# Editing an antibody against ribosomal protein uL23

The target is large ribosomal subunit protein uL23 from Methanothermobacter thermautotrophicus.

Target sequence: MDPYAVIMKPHVTEKSMNLIDQNNELAFVVMRKSTKKDVRRAFEELFAVKVERVNTQVTPRGQKIAYIKLAKEHSAEDIAVKLGVF

Starting antibody Fv, with heavy (HC) and light (LC) chains each numbered sequentially: VH: EVQLVQSGAEVKKPGASVKVSCKASGYTFNDYWLHWVRQAPGQGLEWIGGIFPGFDITKYRQKFQGRVTMTADTSTSTVYMELSSLRSEDTAVYYCARETMGYSSSRLLSWIDVWGQGTLVTVSS VL: DVQVTQSPSSLSASVGDRVTITCRSSQSIDDSKGNSDLSWYLHKPGKAPQLLIYEVSKLASGVPDRFSGSGSGTDFTLTISSLQPEDFATYYCMQAYGTKFTFGQGTKVEIK

The two are predicted to dock like this:
């Protein structure tokens, strides 16, 4: 499966920016029908990192947001810096 | 083999716009930042901005904010840079360039490993 | 914004000379793992720039071992141990820390 079909774009909010520093965690808009397993697999392929956990929620606008915590040997901040939108 | 092939030289008058293309081949287009770097006569290399086709993200040097637009066409693996309100100071060779080890690298370091052949843009009255 | 300054701006040298070019950033450019995000490029008129050194000290494919890089934090050096005729060019360092690239102003190496 195309990882970009699952991991669609960064989700940038005050909450998601705080999670980068405070919890080693990134937020992305993901495919509505994707599972947490699909998100983990796609994210690990895209960024060559180990994911500790994924939590998802659906917003009132109908978007599915994944909150993706990285294993401690990886830095969410480093990814955020390279993306340049957080 | 990774290749970046740019469109041909352009001659423009002040106030016009130019759109330069860069066709990529030999790699997964969506996985890499593609940047534009220029060199004016007698000057050093100057980074303009970049685009990440996978998330459709752009970033521009502040100097060019408002005058530059970068777009990507995934179906043709081609990036475009459009620079508007051209001045004589915009005369330069414009290079497209691939950032390697983007979001797929565990070491989050970046460098440019492949350059296009360059496109001369001349702005003269 | 991270600024990067090269020195010297130009130099004249003979074949066989040892050449040293320095690059200084306005702040540390280390990543979270202590690696510095700095690379070196060679540029000849009429040709595209060419990667020489990435990750401070790693040689790009096909680059001869007379080129070496070193440094950390804010101070970085490119060394050519024995200058060859094909090495007369302009050299650029580039920092990639953060979201944006910054090139040094360049160092032109000319034949004496």
């Amino acid at each position: 499966m195309d990882p970009y079909a699952v991991i669609m774009k960064p989700h940038v909010t005050e909450k998601s920016m705080n999670l980068i520093d405070q919890n080693n965690e990134l937020a992305f808009v993901v495919m509505r029908k994707s599972t947490k397993k699909d998100v983990r697999r796609a994210f690990e392929e895209l960024f060559a990192v180990k994911v500790e956990r994924v939590n998802t929620q659906v917003t009132p606008r109908g978007q599915k947001i994944a909150y993706i915590k990285l294993a401690k040997e990886h830095s969410a901040e480093d990814i955020a810096v390279k993306l340049g939108v957080f | 083999e990774v290749q970046l092939v740019q469109s041909g030289a352009e001659v423009k008058k002040p106030g016009a716009s130019v759109k330069v293309s860069c066709k990529a081949s030999g790699y997964t287009f969506n996985d890499y930042w593609l940047h534009w770097v220029r060199q004016a006569p007698g000057q050093g290399l100057e980074w303009i901005g970049g685009i990440f086709p996978g998330f459709d993200i752009t970033k521009y040097r502040q100097k060019f904010q408002g005058r530059v637009t970068m777009t990507a066409d995934t179906s043709t693996s081609t990036v475009y840079m459009e620079l508007s309100s051209l001045r004589s100071e915009d005369t330069a060779v414009y290079y497209c360039a691939r950032e390697t080890m983007g979001y797929s690298s565990s070491r989050l370091l970046s460098w440019i490993d492949v350059w296009g052949q360059g496109t001369l843009v001349t702005v003269s009255s | 914004d991270v600024q990067v300054t090269q020195s010297p701006s130009s130099l004249s040298a003979s074949v066989g000379d040892r050449v040293t070019i320095t690059c200084r950033s306005s702040q540390s450019i280390d990543d979270s793992k202590g690696n510095s995000d700095l690379s070196w490029y060679l540029h000849k008129p009429g040709k595209a720039p060419q990667l020489l050194i990435y990750e401070v000290s790693k040689l790009a494919s096909g680059v001869p071992d007379r080129f070496s890089g070193s440094g950390s934090g804010t101070d970085f050096t490119l060394t050519i141990s024995s200058l060859q005729p094909e090495d007369f060019a302009t050299y650029y360092c580039m920092q990639a820390y953060g979201t944006k690239f910054t090139f040094g102003q360049g160092t032109k190496v000319e034949i004496k």

All structures and binding effects here are computed predictions, not measurements.

## The heavy-chain loops and the patch around target Y4

Do HC K59→W and Y103→N impair binding?

Result: Yes, predicted binding is severely impaired. Beforehand, HC K59 only brushes target K82, and HC Y103 grazes target F47 and A48. The candidate has no reliable bound position, which these faint contacts do not explain. The starting design remains the reference, the best so far and the base for each new candidate.

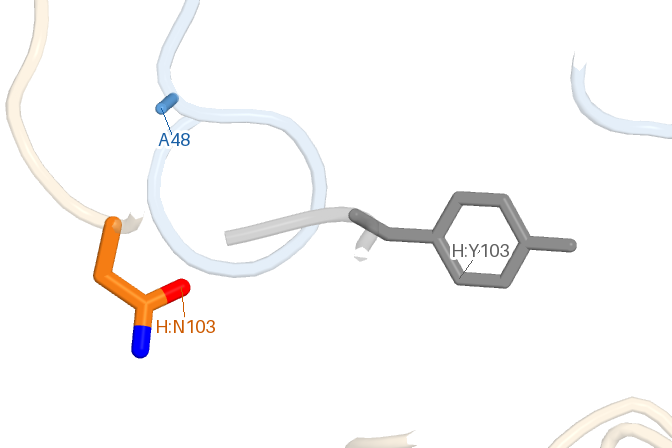
HC Y103→N near target A48, with the old binder overlaid on the new pose, the old side chain gray, the new orange and the target blue. Only one of the repeated predictions is pictured each time, with dashes for its possible hydrogen bonds; the text goes by what most predictions agree on, which may be fewer bonds.

Is HC N30→W with G54→W neutral for binding?

Result: No, it is predicted to be beneficial. HC G54 scarcely reaches target Y4, whereas tryptophan lies against target P3, Y4 and L46 and hydrogen-bonds to the I7 backbone. Its broad ring plausibly covers a nonpolar patch that glycine leaves open. HC W30 keeps contact with target Y4 but loses a backbone hydrogen bond. Both edits enter the reference.

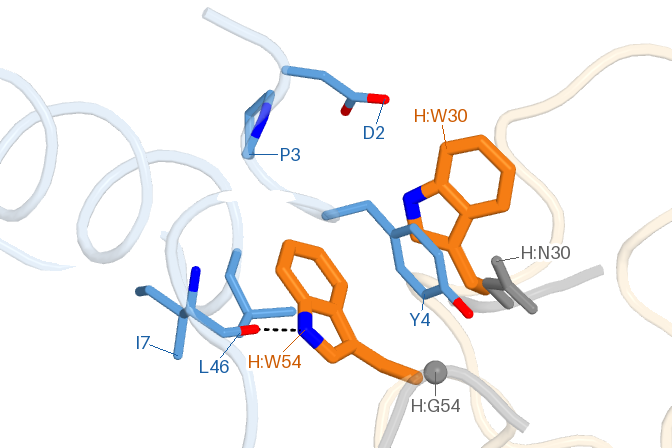
HC G54→W and N30→W beside target P3, Y4, I7 and L46.

Judge HC W30→N with LC N35→I: does binding drop?

Result: No, predicted binding holds about steady. Asparagine still rests against target Y4, suggesting that HC 30 needs no large ring. LC I35 gains contact with target K82, which loses its bonds to HC S110, LC D37 and LC A96. These changes may offset each other, and the reference stays.

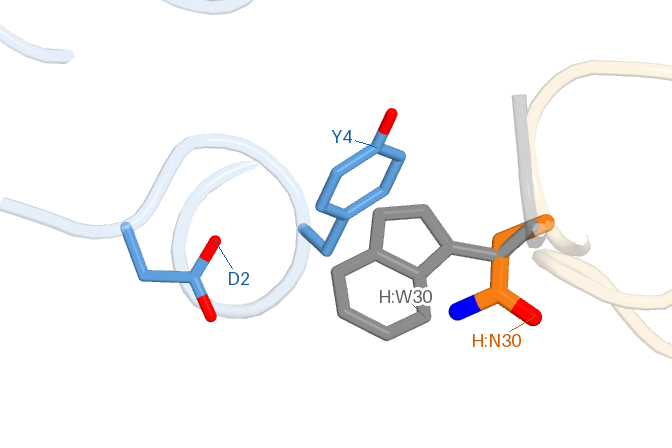
HC W30→N beside target D2 and Y4.

Do HC W30→N, W54→G and L109→Y impair binding?

Result: Yes, modelled binding is impaired. HC N30 regains its hydrogen bond to target Y4, but glycine gives up target P3, L46 and the I7 backbone. Neither residue at HC 109 makes a lasting contact. Since the previous candidate tolerates HC N30, losing HC W54 is the likeliest cause.

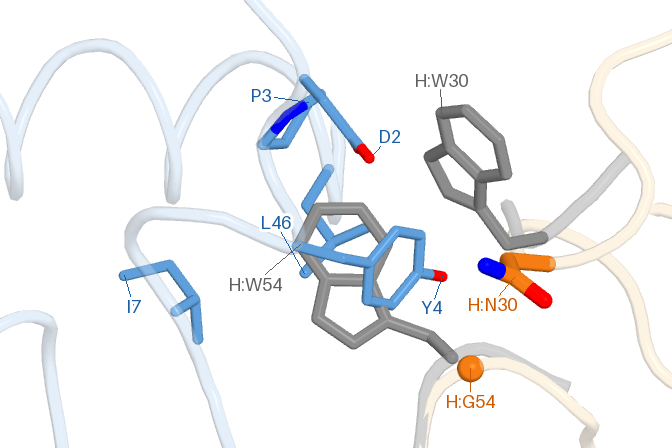
HC W54→G and W30→N beside target P3, Y4, I7 and L46.

Are HC W30→N, W54→G and S106→D neutral together?

Result: No, they are computed to be detrimental. Glycine again leaves the patch around target Y4 largely uncovered. HC S106 hydrogen-bonds to the target E73 backbone, whereas aspartate finds no steady partner, and the antibody shifts. The repeated setback points to HC 54, though the aspartate may contribute.

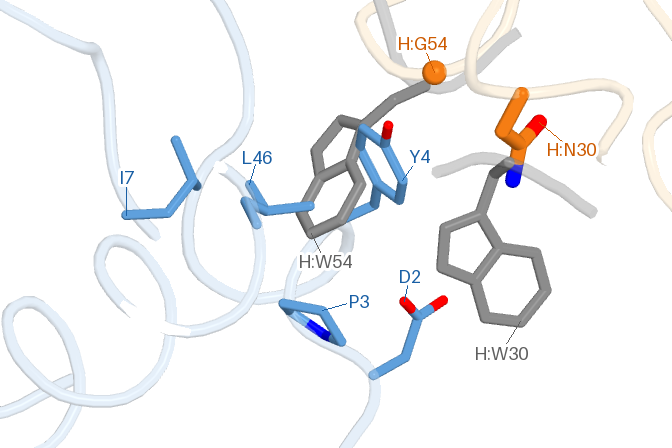
HC W54→G and W30→N with target D2, P3, Y4, I7 and L46.

## The target D78–L83 helix and the nonpolar surface beside it

Judge HC Y103→K and L108→K with LC T99→W: does binding drop?

Result: Yes, predicted binding drops sharply. In the reference, HC Y103 contacts target V49 and H74, HC L108 lies along target D78, I79 and K82, and LC T99 grazes target V81. The candidate cannot be placed with confidence. Lysine at HC 108 might sacrifice nonpolar contact and repel target K82, but its effect is not isolated.

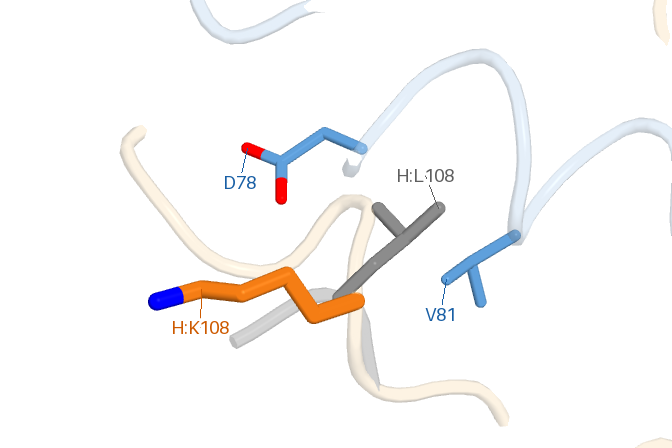
HC L108→K near target D78 and V81, with the old binder overlaid on the new pose.

Do HC W54→F and L108→H impair binding?

Result: Yes, binding is expected to weaken. Phenylalanine keeps target Y4 and L46 but loses P3, and it lacks a ring NH to donate to the I7 backbone. Histidine hydrogen-bonds to target D78 but trades I79 and K82 for V81. The antibody shifts, and either edit could be responsible.

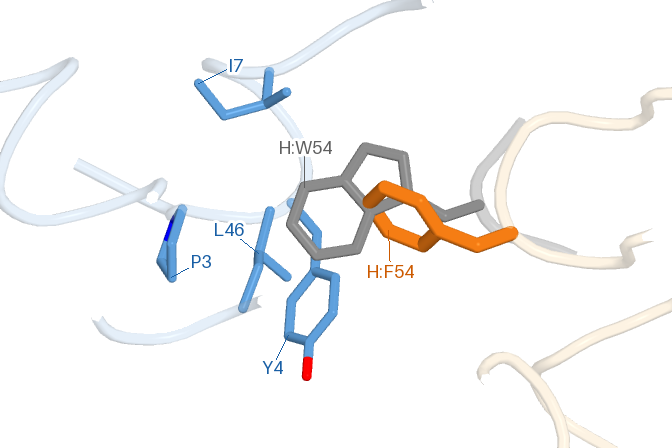
HC W54→F beside target P3, Y4, I7 and L46.

Is the combination of HC W54→F, F55→W and Y103→N with LC D37→E neutral?

Result: No, it is predicted to be highly detrimental. HC F55 normally nestles among target I7 through P10, F28, L46 and L83, where tryptophan may be too bulky. The edits also put at risk the contacts of HC W54 and Y103, and the salt bridge from LC D37 to target K82. No dependable pose emerges to separate these possibilities.

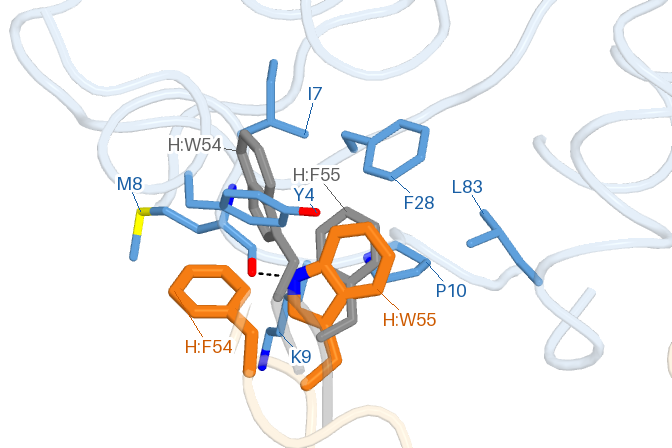
HC F55→W and W54→F among target Y4, I7, M8, P10, F28 and L83.

Judge HC L109→Y with LC T99→S: does binding drop?

Result: No, it holds roughly steady in the prediction. Both old residues are peripheral, and both replacements merely brush target K82. That lysine gains a salt bridge to HC E99 and loses one to LC D37, perhaps an even exchange. Neither edit is kept.

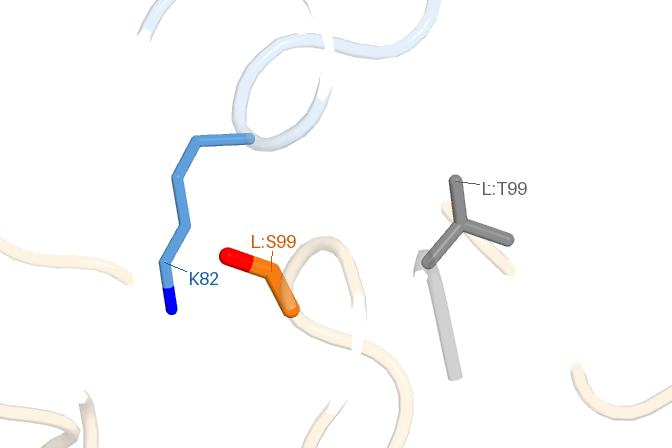
LC T99→S near target K82, with the old binder overlaid on the new pose.

Do HC W54→F and L108→R impair binding?

Result: Yes, computed binding suffers badly, and no credible pose emerges. Phenylalanine again removes the hydrogen-bond donor facing target I7. The same edit fares less badly alongside histidine at HC 108, so arginine appears the poorer choice there. Although target D78 is acidic, a long cation may fit poorly beside target I79 and K82.

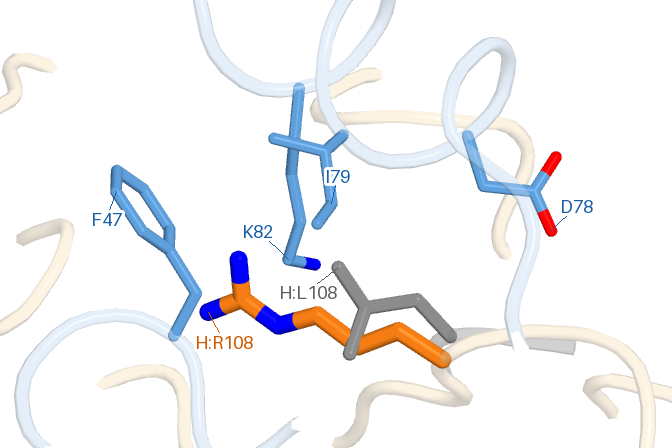
HC L108→R beside target F47, D78, I79 and K82.

Is HC W30→K with F55→W a neutral change?

Result: No, it is strongly detrimental in the model, leaving the antibody's placement uncertain. HC 30, against target Y4, has already tolerated losing its ring. Suspicion therefore falls on enlarging the closely surrounded HC F55, though lysine is not tested alone.

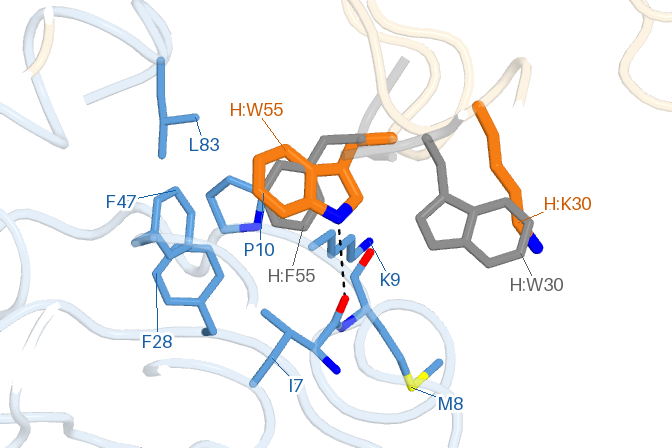
HC F55→W and W30→K with target I7, M8, P10, F28 and L83.

## Around target K82, L83 and L46

Judge HC D31→L, W54→V, M101→E and L108→Y: does binding drop?

Result: Yes, modelled binding drops. HC L31 gains target Y4, and HC E101 replaces methionine's contact with target K82 by a salt bridge. However, HC V54 reaches only target Y4, and HC Y108 exchanges target I79 for V81. The antibody shifts and target K82 loses other polar partners, so the losses apparently outweigh the gains.

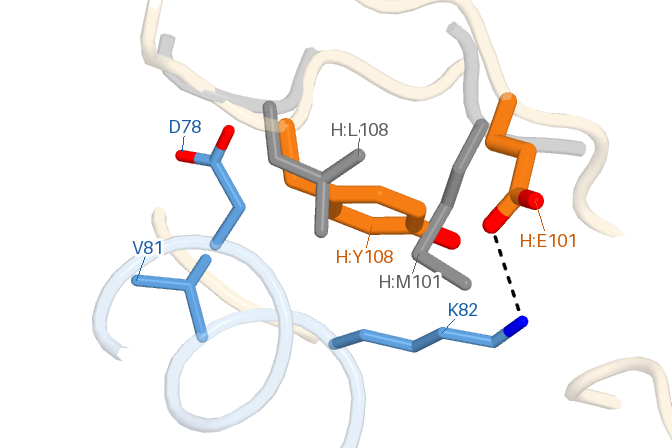
HC L108→Y and M101→E near target D78, V81 and K82, with the old binder overlaid on the new pose.

Do HC W33→F, E99→D and S106→G with LC N35→I impair binding?

Result: No, they improve predicted binding. HC F33 keeps target L83 and adds K82, while HC W54 settles against target I7. HC D99, like the glutamate, only grazes target K82, HC G106 gives up target E73, and LC I35 has no steady contact. Closer aromatic packing may help, but the contacts do not clearly explain the gain. All four edits join the reference.

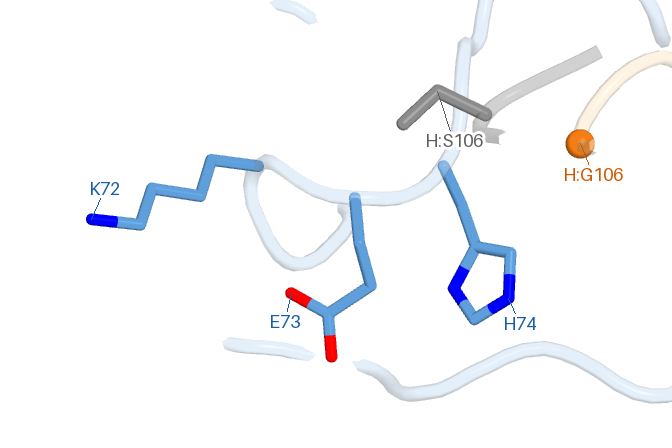
HC S106→G beside target K72, E73 and H74.

Are HC W30→R and D31→V with LC D37→Y neutral for binding?

Result: No, they are computed to be beneficial. HC R30 retains target Y4. HC V31 keeps target L46 and adds Y4, plausibly suiting this nonpolar patch better than a charged aspartate. LC 37 swaps a glancing contact with target K82 for equally faint ones with D78 and V81. Meanwhile, target K82 gains a salt bridge to HC D99 and a hydrogen bond to the HC T100 backbone. The edits share the credit and all enter the reference.

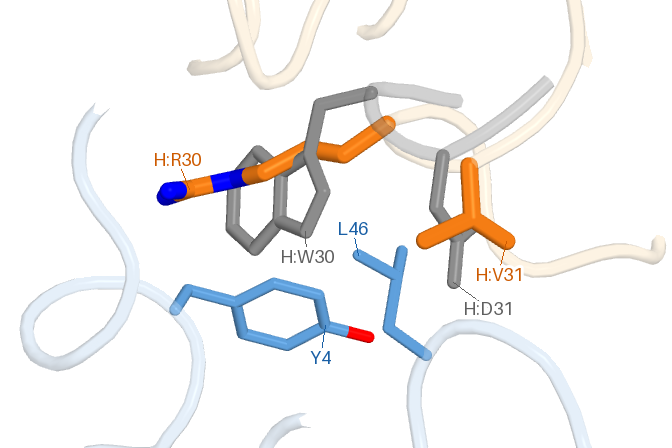
HC D31→V and W30→R beside target Y4 and L46.

Judge HC F55→I, K59→N and L108→N: does binding drop?

Result: Yes, predicted binding falls steeply. Isoleucine keeps target M8, P10 and L83 but loses I7, K9, F28 and L46. The shorter HC N59 loses lysine's hydrogen bonds to the target K82 and L83 backbone, while HC N108 still contacts target D78 and K82. The losses at HC 55 and 59 seem the likelier causes, and the reference stands.

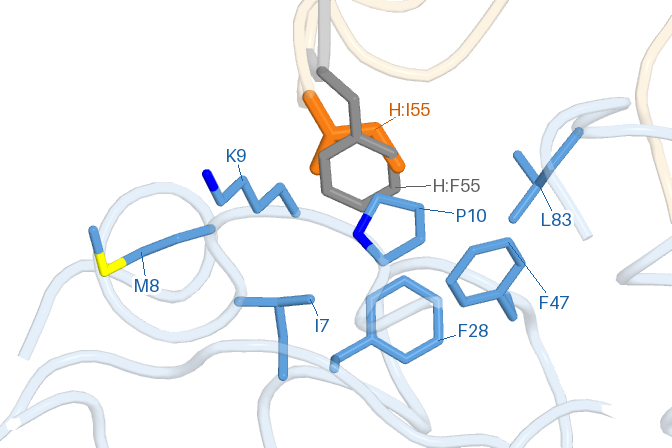
HC F55→I among target I7, M8, K9, P10, F28 and L83.

## The whole interface

The best design carries HC N30→R, D31→V, W33→F, G54→W, E99→D and S106→G, plus LC N35→I and D37→Y. It is predicted to bind far better than the start, with moderate confidence in the modelled interface.

Its sequence: VH: EVQLVQSGAEVKKPGASVKVSCKASGYTFRVYFLHWVRQAPGQGLEWIGGIFPWFDITKYRQKFQGRVTMTADTSTSTVYMELSSLRSEDTAVYYCARDTMGYSSGRLLSWIDVWGQGTLVTVSS VL: DVQVTQSPSSLSASVGDRVTITCRSSQSIDDSKGISYLSWYLHKPGKAPQLLIYEVSKLASGVPDRFSGSGSGTDFTLTISSLQPEDFATYYCMQAYGTKFTFGQGTKVEIK

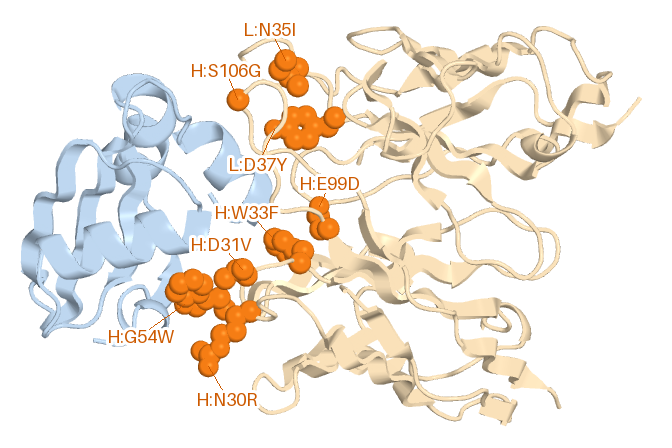
The final complex, with the target pale blue, the binder pale orange and side chains that differ from the start as orange spheres.

What does this target want from a binder? The predictions favor tryptophan at HC 54, covering target P3, Y4 and L46 while bonding to the backbone, and phenylalanine at HC 55, fitting among target I7 through P10, F28 and L83. Nonpolar HC V31 and F33 suit the surrounding surface, while HC 30 accepts varied side chains.

Along the target helix, the predictions favor leucine at HC 108 and polar partners for the charges: HC D99 and S110 for target K82, and HC R107 for target D78. HC K59 reaches the nearby target backbone.

They argue against shrinking HC 54, resizing HC 55, putting a positive charge at HC 108, or replacing HC K59 or Y103. Because every candidate combines edits, each of these preferences remains an inference.